The target is a DUF1284 domain-containing protein from Oscillospiraceae.

Target sequence: MRALRGHHMFCTRLFSGSGYNQAFADNMGRLVENMQKGEKFQLVQGNDDICRYCPNREPEGCALGTEDVQRRDAAAMEVTGTAPGQVLDWAELRERLEKLSEEDFRYVCGDCRWQREGLCSYPLLKERTRP

Starting minibinder sequence: GLNLKTLRPLMTPEERNEFARDLAARHMAEVERRGITDPEEQVQAFYESRDIAMPIALERVRARLAAAS

Predicted starting complex, target first:
């Protein structure tokens, strides 16, 4: 079972093959593929199985801003009605993300580099959460 | 009880960000203080932290709305 921090529920759904480096992108791609095949994931606090291959990972945080990513995690769990420790699958994640408004998306991802660069967007989220 | 679904639409983006930061900080502090490793305890601690943070956020919203009336 893979470990995901809260805001990575969004990143895995919006993933299109881009990342910080090849190792990050390869790991994310494998994680997404396995979840699409039915592998469950557990929500965790702090660094997760995606952070494990991220060049910005620090032992107890993130070089891109530890408090900023922790905020995103909390926001993501709030809008999806989830909490650290909870186990979900890809279909259940789709259902929870499908219900989100554009304002919910901005609340979670509005301060994220990938959103500012146009790689993640609310229209893409809606496309990726269609049944 | 106090409900995020009714509170969140009343909040400004700044108030929402402050609430999310407060919730994250409280949850992390509680997990560290109690040494929580059990998944069910992590879920409970998160909801307990939210129950503390949410009234604080509500009071900020109420104060802003009262000042605007």
């Amino acid at each position: 079972m893979r470990a995901l921090r809260g805001h990575h529920m969004f990143c895995t759904r919006l993933f299109s093959g881009s990342g910080y480096n090849q190792a990050f992108a390869d790991n994310m791609g494998r994680l997404v593929e396995n979840m699409q095949k039915g592998e469950k994931f557990q929500l965790v606090q702090g660094n997760d199985d995606i952070c494990r291959y991220c060049p910005n990972r620090e032992p107890e945080g993130c070089a891109l801003g530890t408090e900023d990513v922790q905020r995103r995690d909390a926001a993501a769990m709030e809008v999806t009605g989830t909490a650290p420790g909870q186990v979900l699958d890809w279909a259940e994640l789709r259902e929870r993300l499908e219900k989100l408004s554009e304002e919910d998306f901005r609340y979670v991802c509005g301060d994220c580099r990938w959103q500012r660069e146009g790689l993640c967007s609310y229209p893409l989220l809606k496309e990726r959460t269609r049944p | 009880g106090l409900n995020l679904k009714t509170l969140r639409p009343l909040m400004t983006p700044e108030e929402r960000n402050e609430f999310a930061r407060d919730l994250a900080a409280r949850h992390m502090a509680e997990v560290e203080r109690r040494g929580i490793t059990d998944p069910e305890e992590q879920v409970q601690a998160f909801y307990e932290s939210r129950d503390i943070a949410m009234p604080i956020a509500l009071e900020r919203v109420r104060a802003r709305l009262a000042a605007a009336s």

Every structure and binding outcome described here is a computational prediction, not a measurement.

## Trial 1: R16L

Once R16L is made, the predicted interaction with the target is strengthened. In binder helix 2, R16 forms a salt bridge with target E103 and rests against target Y107. Leucine gives up E103 but stays against Y107 and adds a backbone hydrogen bond to it, while binder R50 gains a salt bridge with target E78. A compact hydrophobic side chain may suit the tyrosine ring better. This variant becomes the running best.

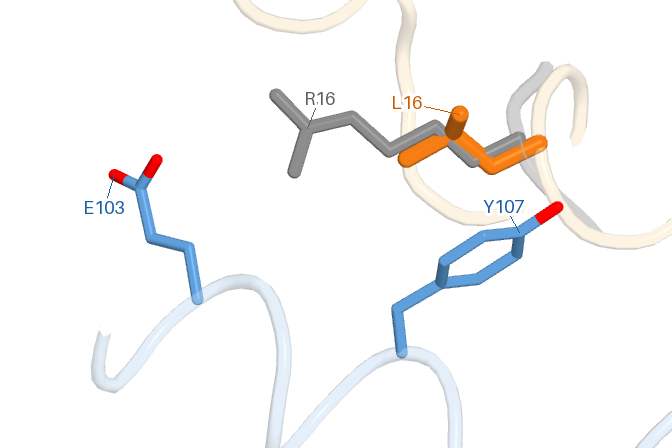
R16L with target E103 and Y107, showing the old side chain in gray, the new one in orange and target residues in blue. Here and below, any dashes link polar atoms that lie close in one sampled model; only those that persist from model to model count as bonds in the text.

## Trial 2: R21D, Q42W, Y47S

With R21D, Q42W and Y47S in place, the target is predicted to be engaged far worse than by the running best. Binder R21 pairs with target D68 beside target R71, while in helix 3, Q42 grazes target P84 and G85 and Y47 covers target A83. The variant has no reliable placement. Aspartate could repel D68 and serine could leave A83 exposed, but neither effect is isolated.

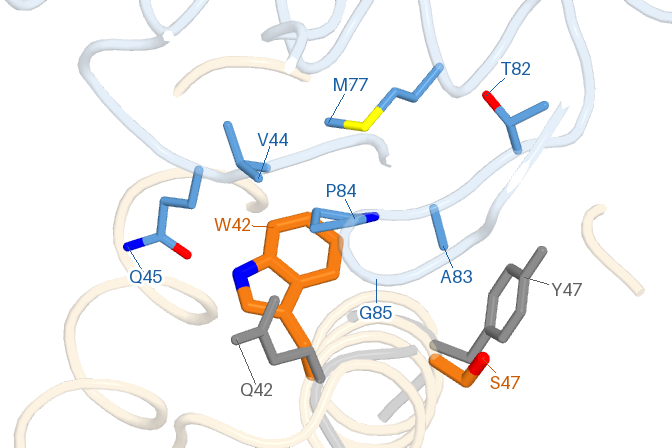
Q42W and Y47S, overlaid on the earlier pose, with target M77, A83, P84 and G85.

## Trial 3: M28L, Y47F, R50Q

The M28L, Y47F, R50Q variant is predicted to be a far stronger binder than the running best. L28 keeps target Q45 but leaves target Q70, F47 stays on target A83, and Q50 loses the salt bridge to target E78. Binder R8, in helix 1, takes over that bridge and reaches target Y107, and binder A20 meets target A75. Some contacts lapse, including the backbone hydrogen bond from binder L16. The gain cannot be assigned to any single replacement, and all three carry forward.

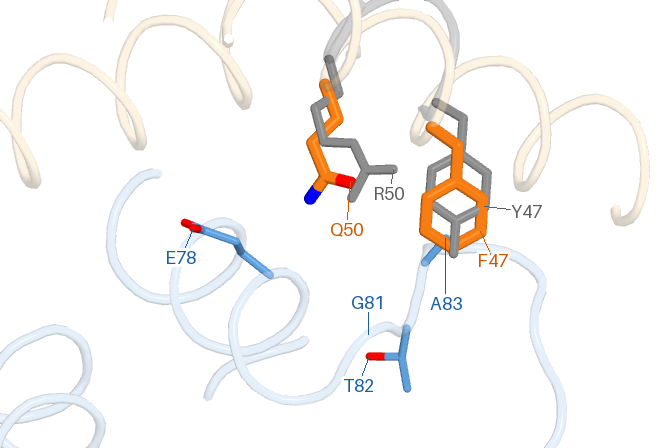
Y47F and R50Q with target E78, G81, T82 and A83.

## Trial 4: L4G, R8F, N17E

Against this target, the L4G, R8F, N17E variant is modelled as a far worse binder than the running best. Beforehand, binder L4 touches target E78, R8 bridges target E78 and D104, and N17 hydrogen-bonds to target R71. No dependable pose emerges afterward. Phenylalanine cannot form those salt bridges, and glycine may loosen helix 1, so either could contribute.

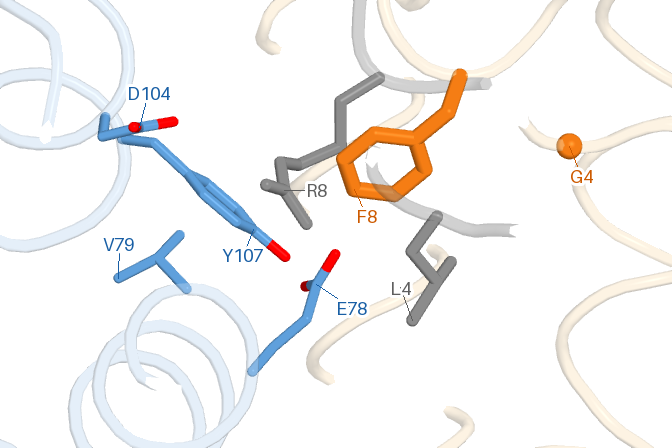
R8F and L4G, overlaid on the earlier pose, with target E78, V79, D104 and Y107.

## Trial 5: L16R, N17D, A20L

Once L16R, N17D and A20L are made, the computed interaction is severely undermined. In the running best, this stretch of helix 2 sets L16 on target Y107, N17 on target R71, and A20 against target A75 and Y107. The variant's placement is uncertain. Leucine may crowd the space that alanine fills, although the reversal of R16L and the new aspartate confound that reading.

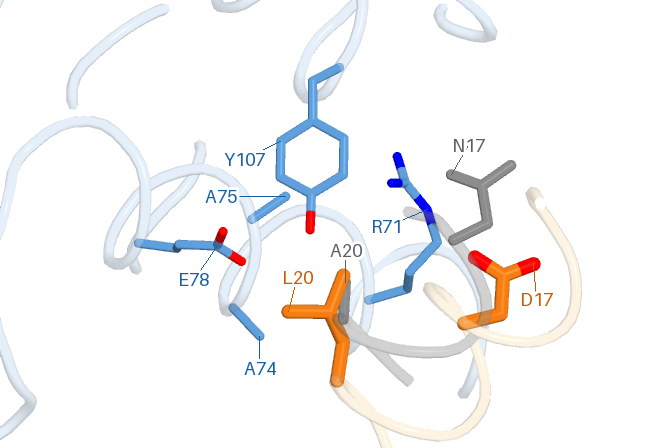
A20L and N17D with target R71, A74, A75, E78 and Y107.

## Trial 6: L16E, F46E, F47M

With L16E, F46E and F47M in place, predicted engagement is far worse than for the running best. Binder F46 normally lies across target M77, A83 and P84, with F47 also on A83 and L16 on target Y107. The variant finds no convincing pose. Burying carboxylates against these largely nonpolar surfaces is probably costly, though each replacement's share is unknown.

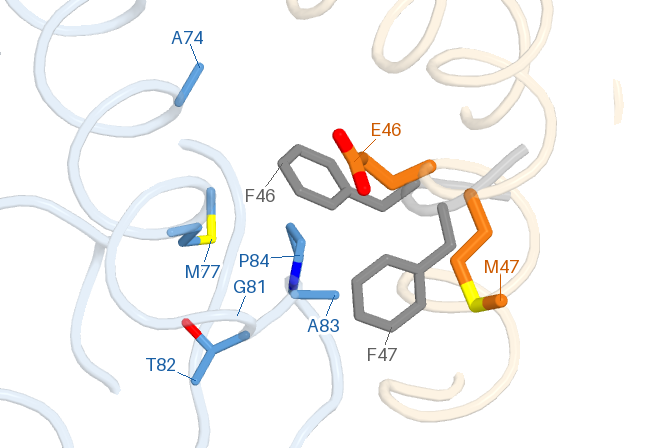
F46E and F47M, overlaid on the earlier pose, with target M77, T82, A83 and P84.

## Trial 7: A20V

The A20V variant is expected to be a far weaker binder than the running best. Alanine sits against target A75 and Y107, whereas valine meets target Q70 and A74 in a shifted pose. Binder L16 slides from target Y107 to R71, and binder N17 and R21 pick up target E67. The branched side chain appears too wide for the original site, and the new contacts do not compensate.

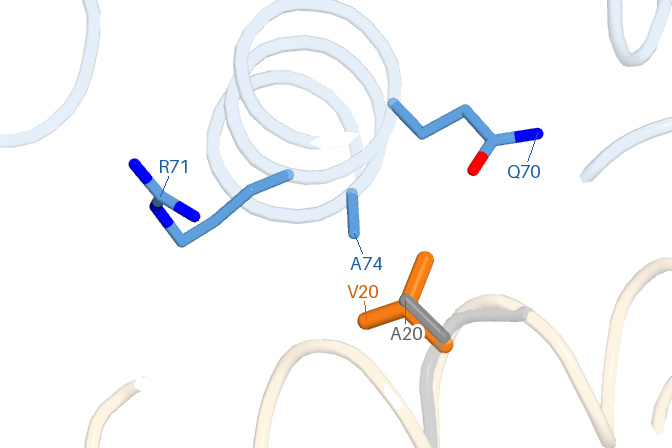
A20V with target Q70, R71 and A74, the earlier binder overlaid on the variant's pose.

## Trial 8: L4E, A20S, L28Y

Against this target, the L4E, A20S, L28Y variant is predicted to be a better binder than the running best. S20 retains target A75 and Y107 and adds a hydrogen bond to target R71. Y28 spans target Q45 and Q70 and hydrogen-bonds to the backbone of target G46. E4 lets go of target E78, and binder R8 loses target D104 and Y107. The new hydrogen bonds may outweigh these losses, but no replacement is isolated. All three carry forward.

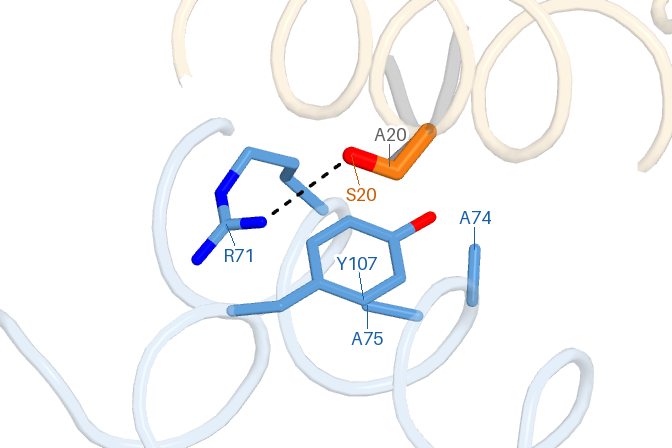
A20S with target R71, A74, A75 and Y107.

## Trial 9: Y28N

Once Y28N is made, the modelled interaction is greatly undermined. The tyrosine in helix 2 lies along target Q45 and Q70 and reaches the backbone of target G46. With asparagine, the binder cannot be placed reliably. The short polar amide probably offers too little surface to cover the glutamines.

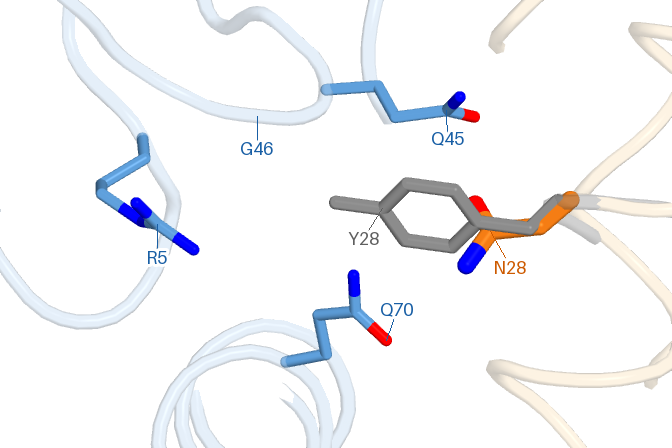
Y28N, overlaid on the earlier pose, with target R5, Q45, G46 and Q70.

## Trial 10: N17E

With N17E in place, the target is predicted to be engaged about as well as by the running best. N17 rests on target R71 and hydrogen-bonds to it, while glutamate only brushes R71 despite its complementary charge. That hydrogen bond therefore seems dispensable. The running best keeps N17.

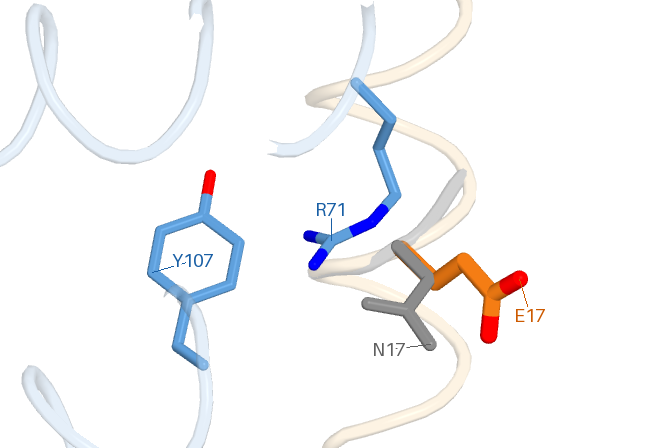
N17E with target R71 and Y107.

## Trial 11: N17I, S20F, R21Y

The N17I, S20F, R21Y variant is computed to be a far weaker binder than the running best. Binder positions 17 and 20 lose their hydrogen bonds to target R71. F20 touches target A75, E78 and Y107, and Y21 lies against target E67 and R71 while hydrogen-bonding to target D68. Meanwhile, binder F47 loses target G81 and T82. Added bulk on helix 2 may disturb the seating of helix 3, though the responsible replacement is unclear.

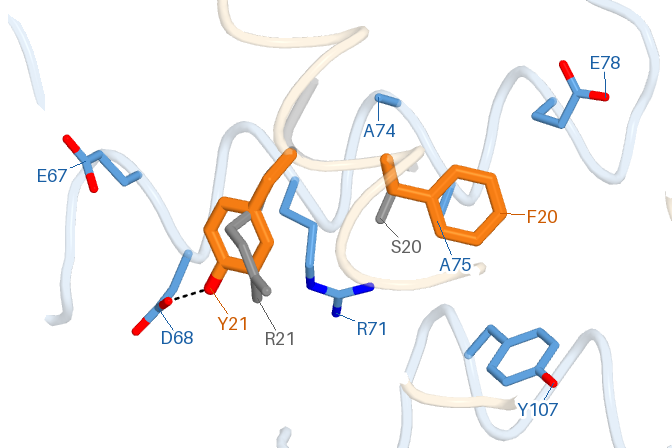
S20F and R21Y with target E67, D68, R71, A75, E78 and Y107.

## Trial 12: N17L, V31A, F46R

Against this target, the N17L, V31A, F46R variant is predicted to bind far worse than the running best. Before the change, binder N17 bonds to target R71, V31 skims target Q45, and F46 covers target M77, A83 and P84. The new pose is unresolved. A charged arginine on that hydrophobic patch is a plausible cause, but it is not tested alone.

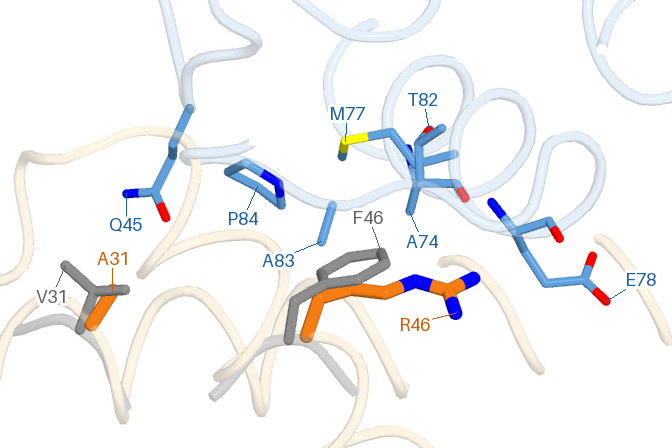
F46R and V31A, overlaid on the earlier pose, with target Q45, M77, A83 and P84.

## Trial 13: R8E, A24T, Q42D

Once R8E, A24T and Q42D are made, the predicted interaction is sharply undermined. The running best pairs R8 with target E78, tucks A24 against target Q70 and rests Q42 on target P84. No trustworthy arrangement remains. The charge reversal could repel E78, and branched threonine or charged aspartate could also fit poorly.

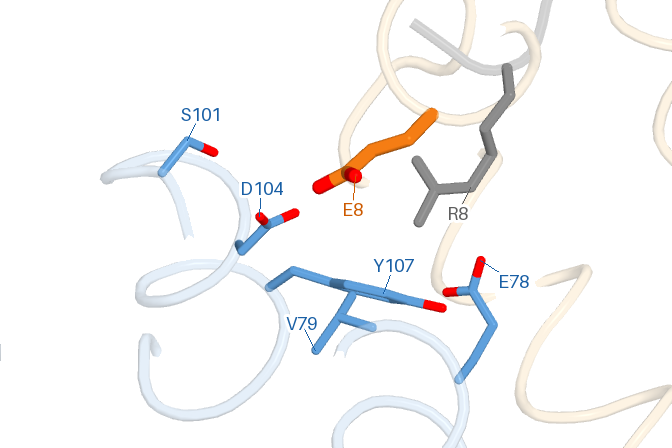
R8E, overlaid on the earlier pose, with target E78, V79, D104 and Y107.

## Trial 14: Y28I

With Y28I in place, modelled engagement is about the same as for the running best. Isoleucine keeps target Q45 and Q70 without the hydrogen bond to target G46, and binder H27 trades its hydrogen bond to Q45 for simple contact. This suggests that covering the glutamines matters more than the tyrosine hydroxyl. Y28 is retained.

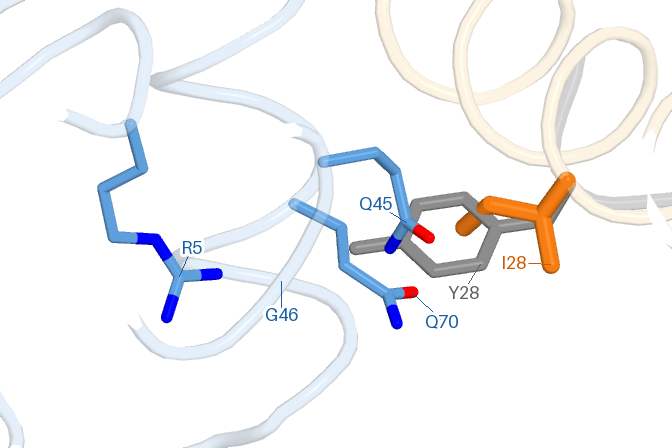
Y28I with target R5, Q45, G46 and Q70.

## Trial 15: N17Y, F19N, L23K

The N17Y, F19N, L23K variant is predicted to be a far weaker binder than the running best. Along helix 2, N17 originally meets target R71, F19 target E78, and L23 target A74. The variant has no well-defined pose. Making positions 19 and 23 polar may erode the helix's hydrophobic face, although the individual effects cannot be separated.

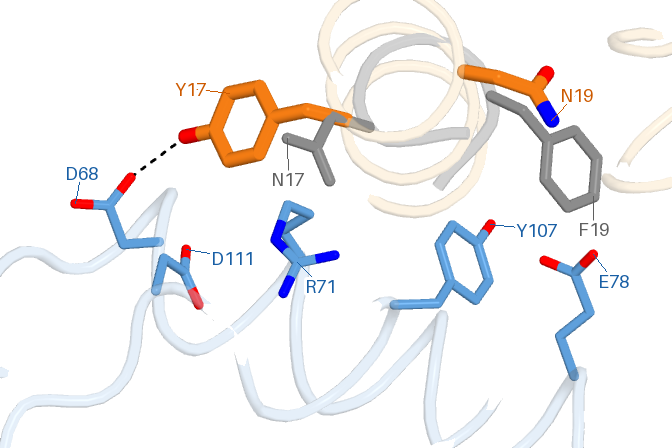
N17Y and F19N with target D68, R71, E78 and Y107.

## Trial 16: F19E

Against this target, the F19E variant is expected to be a far worse binder than the running best. F19 leans on target E78, whereas glutamate holds no lasting target contact and the binder adopts a different pose. The replacement removes a broad nonpolar surface and introduces a like charge near E78, either of which could disfavor the original arrangement.

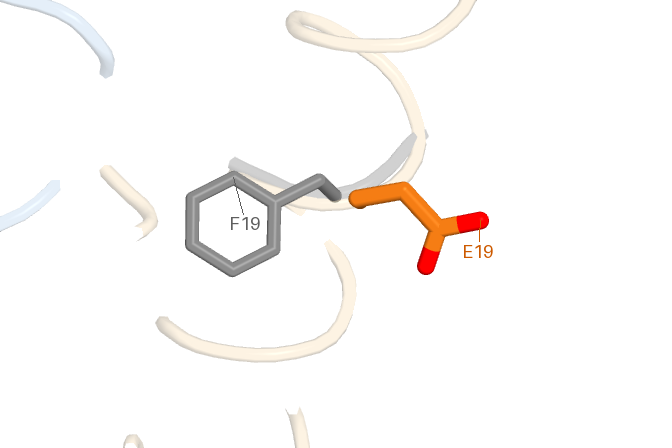
F19E, with the earlier binder overlaid on the variant's pose and no target residue near enough to draw.

## Trial 17: Y28S

Once Y28S is made, the computed interaction is heavily undermined. Tyrosine's contacts with target Q45, G46 and Q70 give way to an uncertain placement. Serine has a hydroxyl but little reach. Together with asparagine and isoleucine, it suggests that this position needs nonpolar bulk.

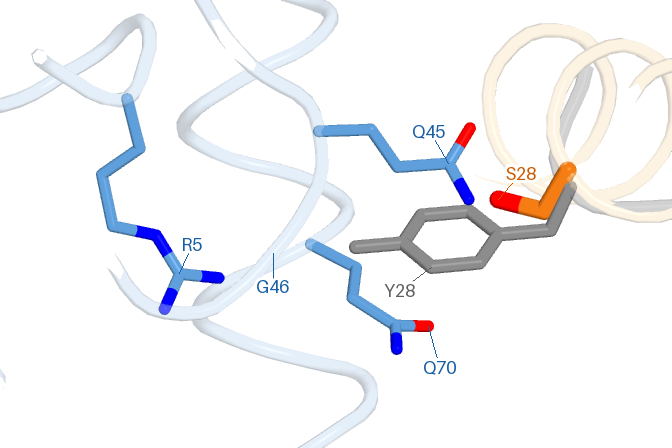
Y28S, overlaid on the earlier pose, with target R5, Q45, G46 and Q70.

## Trial 18: F19P, R21M, F46V

With F19P, R21M and F46V in place, the target is predicted to be engaged far worse than by the running best. Binder F19 normally contacts target E78, R21 target R71, and F46 the patch around target M77. The variant cannot be positioned with confidence. Proline may distort helix 2 and valine may underfill the patch, but neither explanation is isolated.

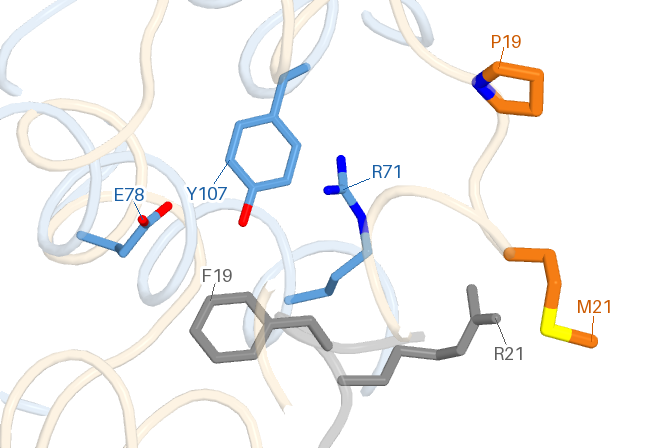
R21M and F19P, overlaid on the earlier pose, with target R71, E78 and Y107.

## Trial 19: A24W, V31Q, P39Y

The A24W, V31Q, P39Y variant is modelled as a far weaker binder than the running best. Beforehand, binder A24 fits against target Q70, V31 lightly touches target Q45, and P39 meets target G85. No credible pose follows. Large aromatic rings at the compact positions 24 and 39 may hold the surfaces apart, though no single replacement can be blamed.

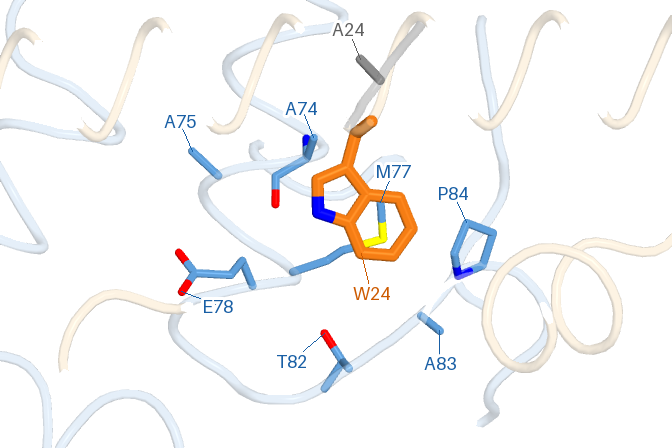
A24W, overlaid on the earlier pose, with target A74, M77, E78, A83 and P84.

## The best design

The best design overall comes from trial 8 and carries L4E, R16L, A20S, M28Y, Y47F and R50Q relative to the start. It is predicted to bind far better than the starting design, with a confidently modelled interface.

Final sequence: GLNEKTLRPLMTPEELNEFSRDLAARHYAEVERRGITDPEEQVQAFFESQDIAMPIALERVRARLAAAS

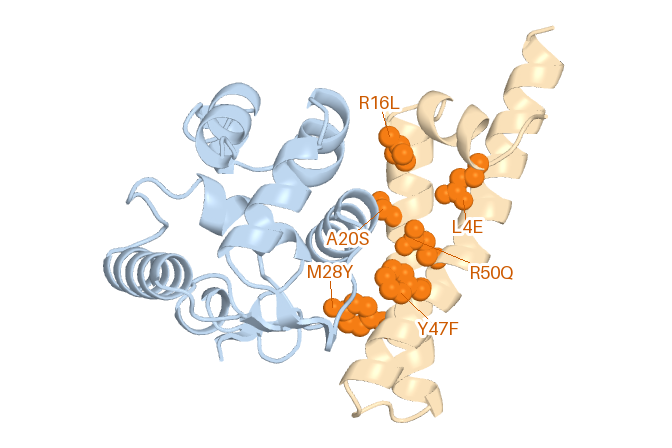
The whole final complex, with the target in pale blue, the binder in pale orange and side chains that differ from the start as orange spheres.

## What the target wants from a binder

The predictions favor an interface carried by binder helices 2 and 3. On helix 2, they favor leucine over arginine at 16 against target Y107, phenylalanine at 19 against target E78, and a small alanine or serine at 20 beside target A75. Position 28 suits a sizeable side chain with nonpolar surface, such as tyrosine or isoleucine, across target Q45 and Q70. Position 17 tolerates either asparagine or glutamate near target R71.

On helix 3, the favored design sets hydrophobic F46 on target M77, A83 and P84, and F47 along target G81 to A83, while binder V43 makes a backbone hydrogen bond with target P84. Helix 1 supplies positively charged R8 to target E78. Support for these is less direct, since positions 8, 46 and 47 change only alongside others and V43 is never varied.

The predictions most clearly disfavor branched valine at binder position 20, glutamate at 19, and short polar residues at 28. Combined replacements also caution against bulk at 20 or 24, a charged or smaller residue at 46, and loss of the positive charge at 8.